User: The target is UPF0102 protein F4X46_07545, from Chloroflexota.

Target sequence: MRQTKEIGQRGERLARAYLRRQGYAILHSNWSCLDGELDIVARRAGSLVFVEVKTRRATNTEAALASINPKKRQRLLNAAYRYLHENGINPENPWRIDVIAIALAADGAATIAHVEDAFDW

Starting binder: QSSVGEVLAVALAMVPAVLRANSKPGEKKRVTLVIYPPLRPDEGEDDDDKRPVTTIPMTMPAAAQ

The predicted pose of the binder on its target:
Amino acid sequence: MRQTKEIGQRGERLARAYLRRQGYAILHSNWSCLDGELDIVARRAGSLVFVEVKTRRATNTEAALASINPKKRQRLLNAAYRYLHENGINPENPWRIDVIAIALAADGAATIAHVEDAFDW
Amino acid sequence: QSSVGEVLAVALAMVPAVLRANSKPGEKKRVTLVIYPPLRPDEGEDDDDKRPVTTIPMTMPAAAQ
């Protein structure tokens, strides 16, 4: 069984469930283009919100210190602008990029940390 | 250590790593924590959207650490 794929799938399920409970409407999951990928596209309170989901096992602290590298940041931004363009959305309308960080244990315990507006461009 | 404590500690460690890499120093960011207990014997991961959770809103400075 491929454990990394399974924890990522649970992480994205947790993220979507959390977002719905917080009043977000999920517009797309796992949207992709040649320039990059968007894990979740959501809307709340008149703003479009792109959500990057990072899931880790609670097995060592080194994994907890991992960050998004500069190339990944740029691909995420490029994918966000591509989404706006392909859906006819004026980029002057409010939009932001959030990160949901998720830690998982083998017995099913989990913690989500939702960081709003995580990127200062 | 309990599994809840372990995942909480790891998630809290991930937040500064995200902020340090991506946010300007001194910016305050809203962070919401959601804590899930271990699955009960009659539960599966498909029940995540139905499980009781603890939600903790907070604000963290981007330059912390």

Reply: All structures and binding effects here are model predictions, so experiments might show something different.

User: Does the E27->D/V34->T variant weaken or strengthen the binder's association with the target?

Reply: Neither, by prediction, so the starting design remains the incumbent. D27 still puts a negative charge near target D120. On the binder's strand, T34 is similar in shape to valine and keeps both the packing on target Y18 and the backbone hydrogen bond to I112.

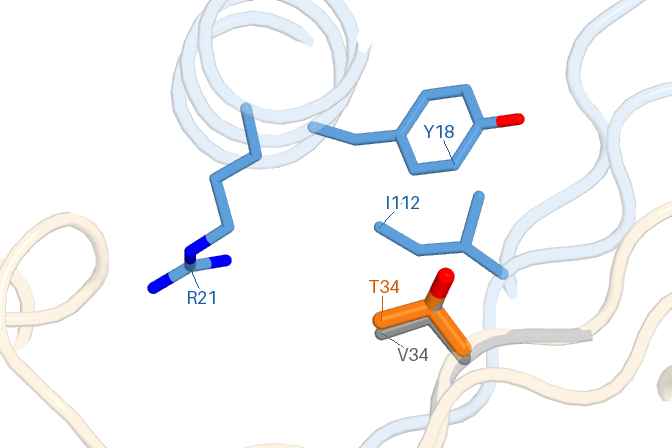
V34->T beside target Y18, R21 and I112, with the old side chain gray, the new one orange and target residues blue, as in all close-ups. Dashes in these pictures mark polar contacts in a single prediction; the description keeps to bonds found in a majority of the models.

User: After L8->R/D48->E, does the binder bind more or less avidly?

Reply: Apparently neither; predicted binding is about the same. Helix position 8 bonds to target T111 through its backbone, which arginine preserves. In the loop, E48 retains aspartate's salt bridge to target R10 and its contact with L14.

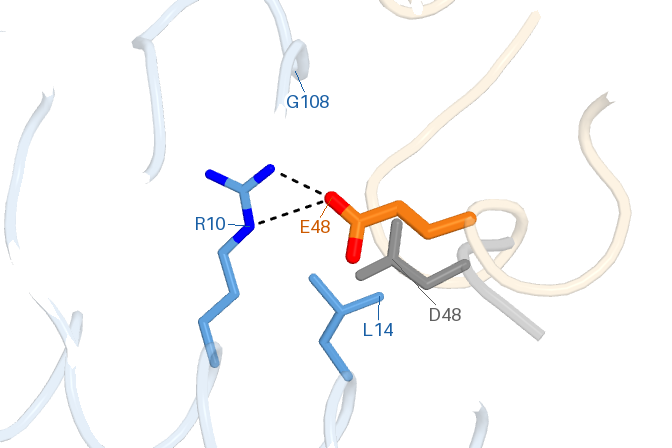
D48->E with target R10, L14 and G108.

User: Is the A13->P/V34->T variant going to bind worse?

Reply: Yes, it is predicted to. Position 13 has no stable target contact either way, but nearby helix contacts disappear, including V7 with target A58 and M14 with target K54. Since V34->T was tolerated earlier, proline distorting the helix is the likelier cause.

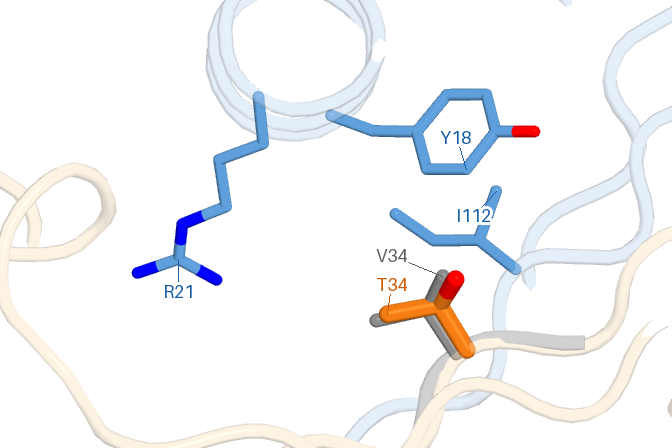
V34->T with target Y18, R21 and I112.

User: Does K29->Y/P37->G weaken or strengthen the association?

Reply: It does neither in the model. Y29 still lies against target D117, though without lysine's bond to that backbone, and replaces the D120 salt bridge with a hydrogen bond, perhaps an adequate substitute. Position 37 only grazes the target either way.

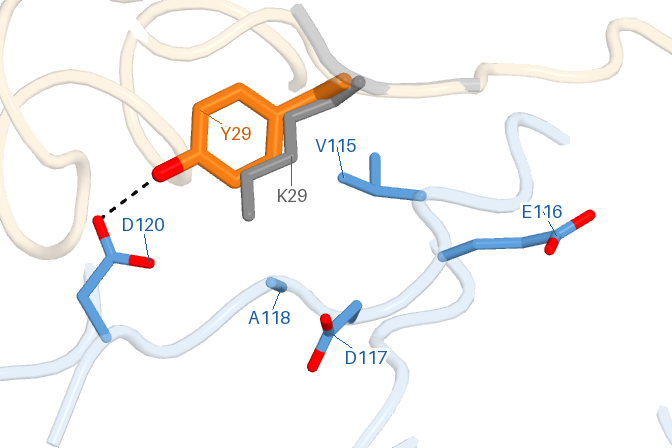
K29->Y with target V115 through A118 and D120.

User: After V7->I/D46->Q, is binding more or less avid?

Reply: Less avid, the predictions suggest. I7 meets the same target patch as valine, around A103 and A110, but binder L8 loses its bond to T111 and M14 leaves K54. Extra bulk may displace the helix, though Q46 also loses a faint contact with target R13.

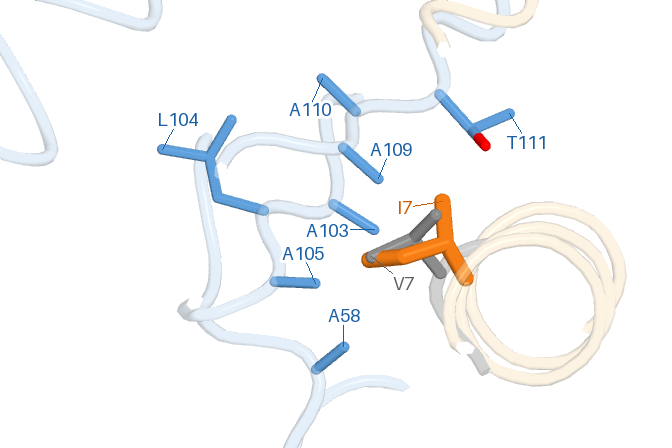
V7->I with target A58, A103 through A105 and A109 through T111.

User: Is N22->I/K24->Y going to bind worse?

Reply: Yes, worse in the model. At the helix's end, N22 hydrogen-bonds to target R73 and the D120 backbone and rests on F119; I22 merely touches A118. Y24 loses lysine's hold on D120. Together they seem to loosen this polar attachment.

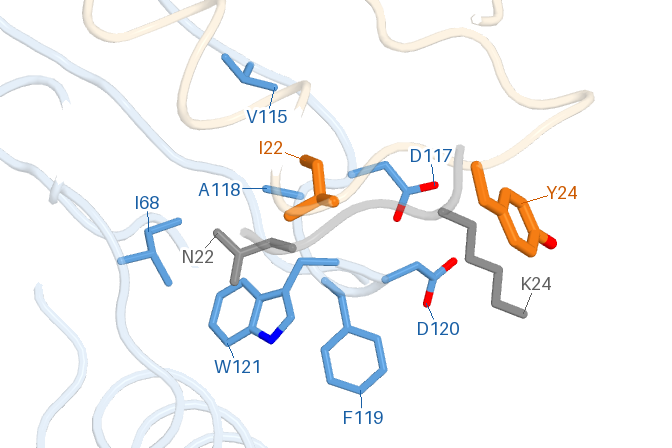
N22->I/K24->Y with target residues including I68, A118, F119 and D120.

User: Does E6->R/V7->A weaken or strengthen the association?

Reply: It strengthens the predicted association, and this design becomes the incumbent. A7 covers less than valine, keeping target A103 and A110, while binder M14 gains target A63 and V31 gains V115. A smaller side chain may seat the helix better, but R6, which only brushes target A58, could also contribute.

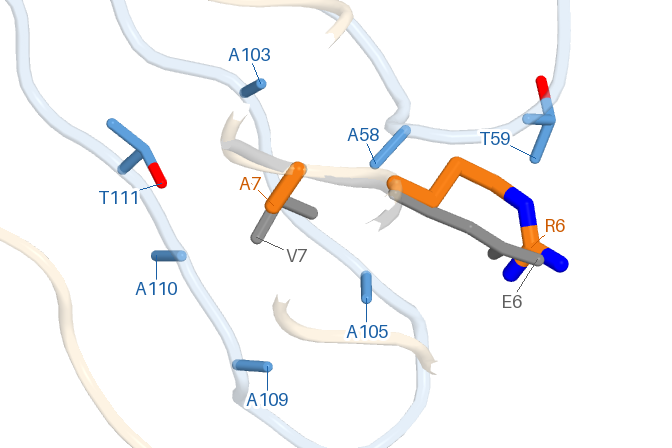
E6->R/V7->A with target residues including A58, A103 and A110.

User: After E27->K/E45->D, does it bind more or less avidly?

Reply: Modelled binding looks unchanged. K27 removes the like-charge pairing with target D120 and packs there without a salt bridge. D45 keeps the bridge to target R13 but trades the one to R10 for a backbone hydrogen bond.

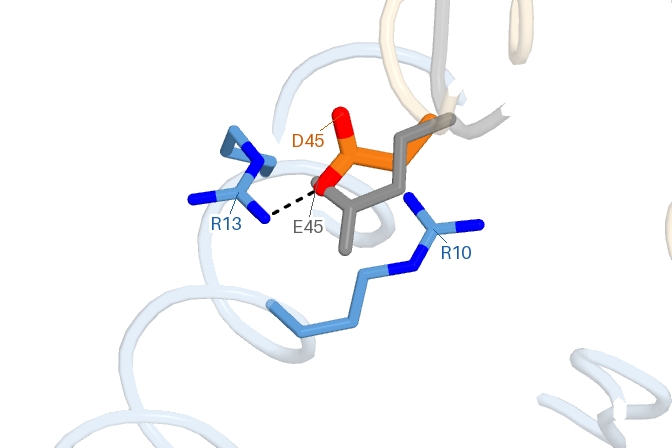
E45->D with target R10 and R13.

User: Is S3->T/L39->E going to bind worse?

Reply: Yes, far worse by prediction. E39 keeps its backbone bond to target D107 and adds a salt bridge to R10. However, T3 loses serine's hydrogen bond to D107, and binder A7 and L8 lose their contacts too. The helix's start appears dislodged, though either mutation could be responsible.

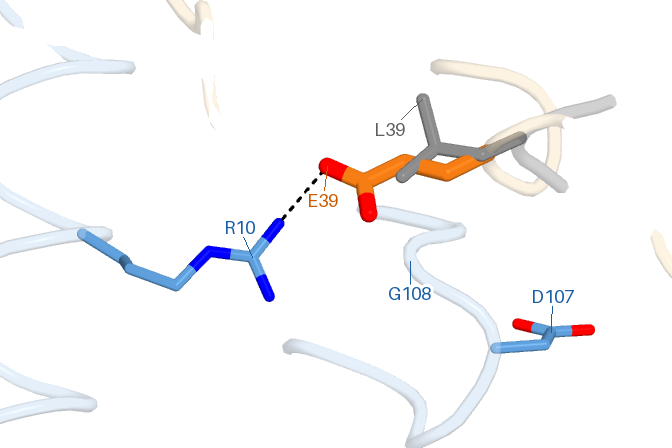
L39->E with target R10, D107 and G108.

User: Does N22->S/E45->D weaken or strengthen the association?

Reply: Neither, according to the model. S22 gives up target I68 and F119 but still hydrogen-bonds to D120, which isoleucine did not, so a polar residue may suffice. D45 bridges target R10 and R13 as glutamate does.

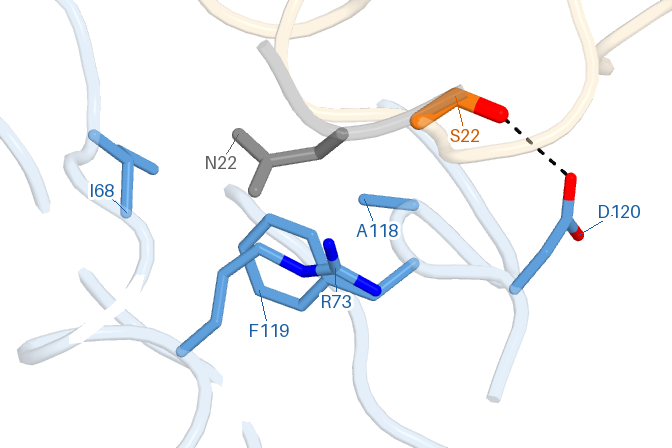
N22->S with target I68, R73, A118, F119 and D120.

User: After D49->Y/K50->R, is binding more or less avid?

Reply: Neither; computed binding is comparable. Y49 loses the backbone bond to target R21, while R50 picks one up and also bonds to the target G108 backbone, possibly compensating.

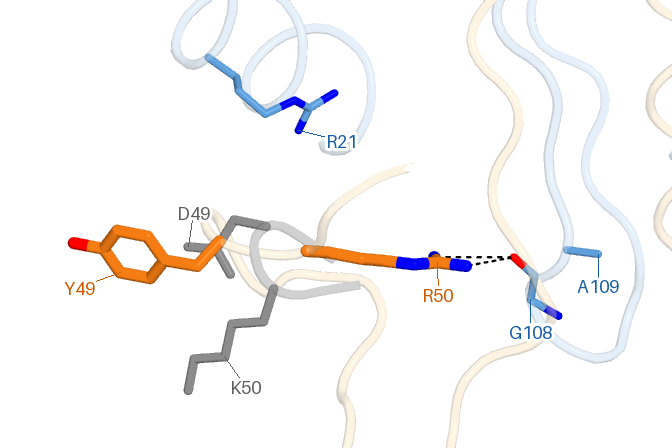
D49->Y/K50->R with target R21, G108 and A109.

User: Is E27->M/R30->Y going to bind worse?

Reply: No, about equally in the model. M27 removes the negative charge near target D120, again without evident benefit. Y30 preserves arginine's packing and backbone pairing with target E116.

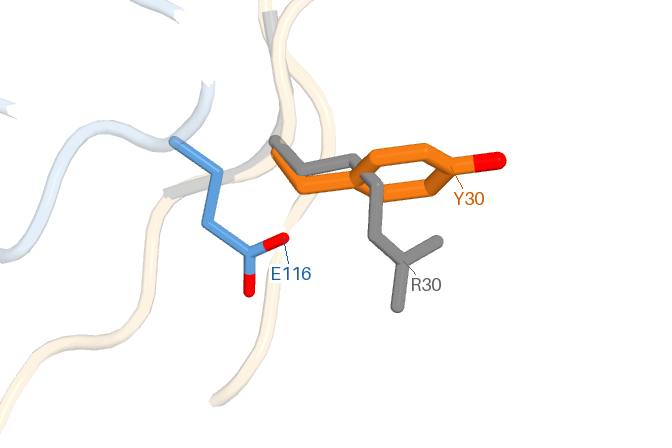
R30->Y with target E116.

User: Does V18->S/S23->T weaken or strengthen the association?

Reply: It is predicted to weaken it. Helix residue V18 sits against target A66 and V99, whereas S18 bonds to the A118 backbone instead, and T23 loses serine's bond to that residue. Binder N22 also leaves target I68 and F119. Lost hydrophobic packing is a plausible cause, though the mutations aren't separated.

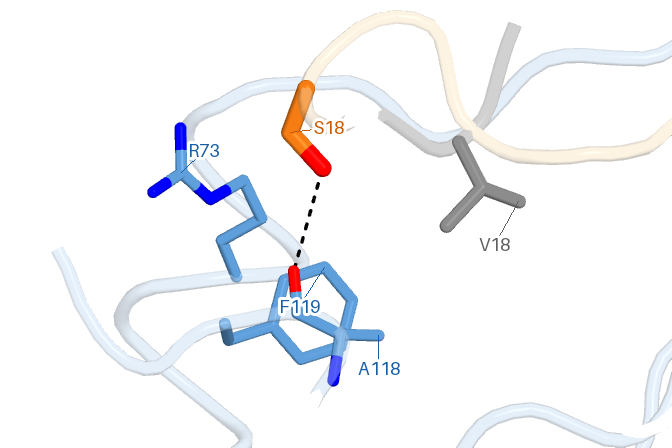
V18->S with target R73, A118 and F119, the old binder overlaid on the new pose.

User: After V18->L/V53->T, does it bind more or less avidly?

Reply: More avidly, the model suggests, making this the incumbent. L18 keeps target V99 and reaches I68 in place of A66, so the longer side chain may fill this hydrophobic site better. T53, like valine, only skims target R21, but its contribution can't be excluded.

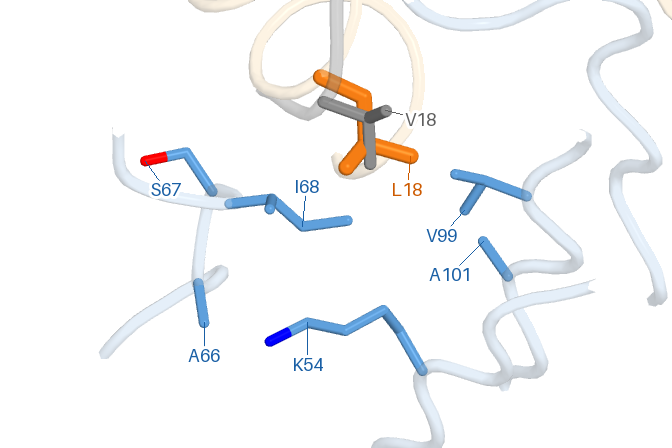
V18->L with target residues including A66, I68 and V99.

User: Is A11->H/K24->H going to bind worse?

Reply: Yes, predicted binding is far worse. H24 keeps lysine's contacts with target D120. Where the small A11 rests on target T111, H11 presses against A101 through A103 and T111 through A113, adding hydrogen bonds, while binder A7 loses target A110. The ring probably crowds the interface despite those added contacts.

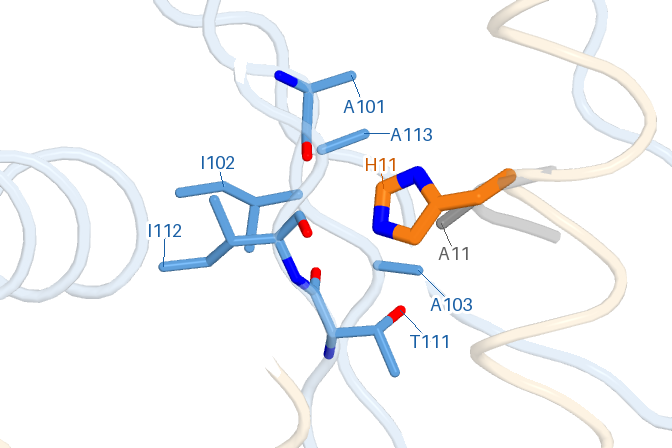
A11->H with target A101 through A103 and T111 through A113.

User: Does R30->N/I35->L weaken or strengthen the association?

Reply: Neither, by prediction. N30 stops packing on target E116 but retains the backbone pairing, which seems to be what matters there. L35, like isoleucine, hardly reaches target A110 and T111.

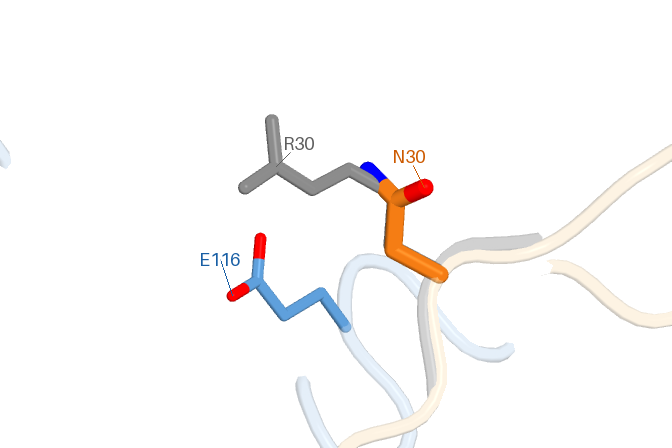
R30->N with target E116.

User: After A13->K/S23->V, is binding more or less avid?

Reply: More avid in the model, so this becomes the incumbent. V23 packs against target D120, which serine only grazes in the preceding incumbent, and binder K29 gains a salt bridge to target D117. K13, like alanine, scarcely meets target L65. The loop may sit better, but neither mutation is tested alone.

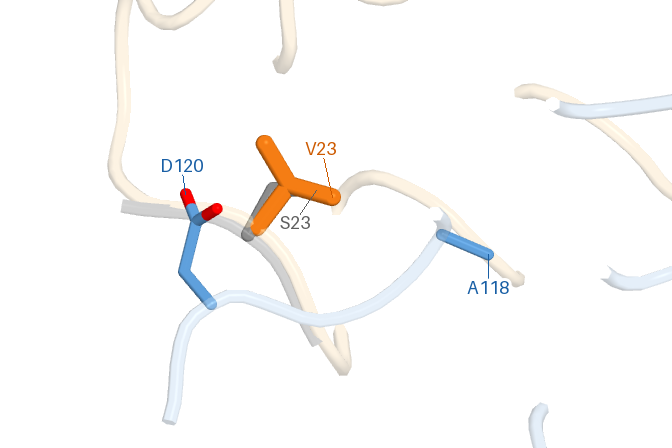
S23->V with target A118 and D120.

User: Which design is best overall, and what does this target want from a binder?

Reply: That last design, carrying E6->R/V7->A/A13->K/V18->L/S23->V/V53->T, is predicted to bind far better than the start, with a confidently modelled interface.

Final binder: QSSVGRALAVALKMVPALLRANVKPGEKKRVTLVIYPPLRPDEGEDDDDKRPTTTIPMTMPAAAQ

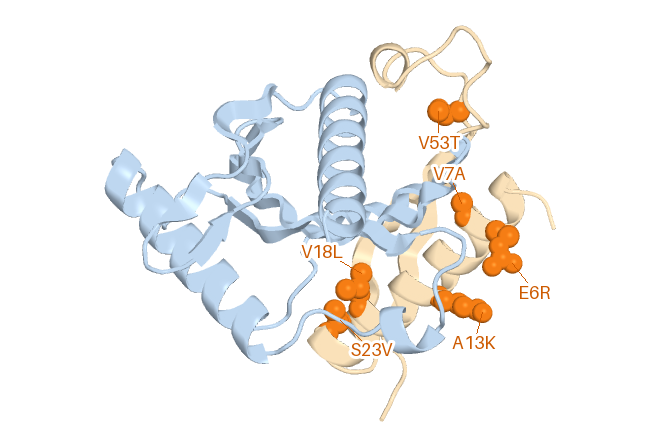
The final complex, with the target pale blue, the binder pale orange and side chains that differ from the start as orange spheres.

The predictions favor a helix lying close against the target's strands, with small residues at binder positions 7 and 11, M14 against target A101, and leucine at 18 meeting target I68 and V99. They favor keeping S3 bonded to target D107, and a polar residue at 22 bonded to target D120, with V23 and K24 alongside.

The binder's strand pairs its backbone with target E116, H114, I112 and A110 through positions 30, 32, 34 and 36, and the side chain at 30 can vary widely. Acidic residues at 45 and 48 complement target R13 and R10, with aspartate and glutamate both tolerated.

Since mutations come in pairs, the cautions are inferences: avoid bulk at 7 or 11, proline within the helix, serine at 18, the N22->I/K24->Y pair and the S3->T/L39->E pair. Added contacts do not improve predicted binding when the helix seems to lose its fit.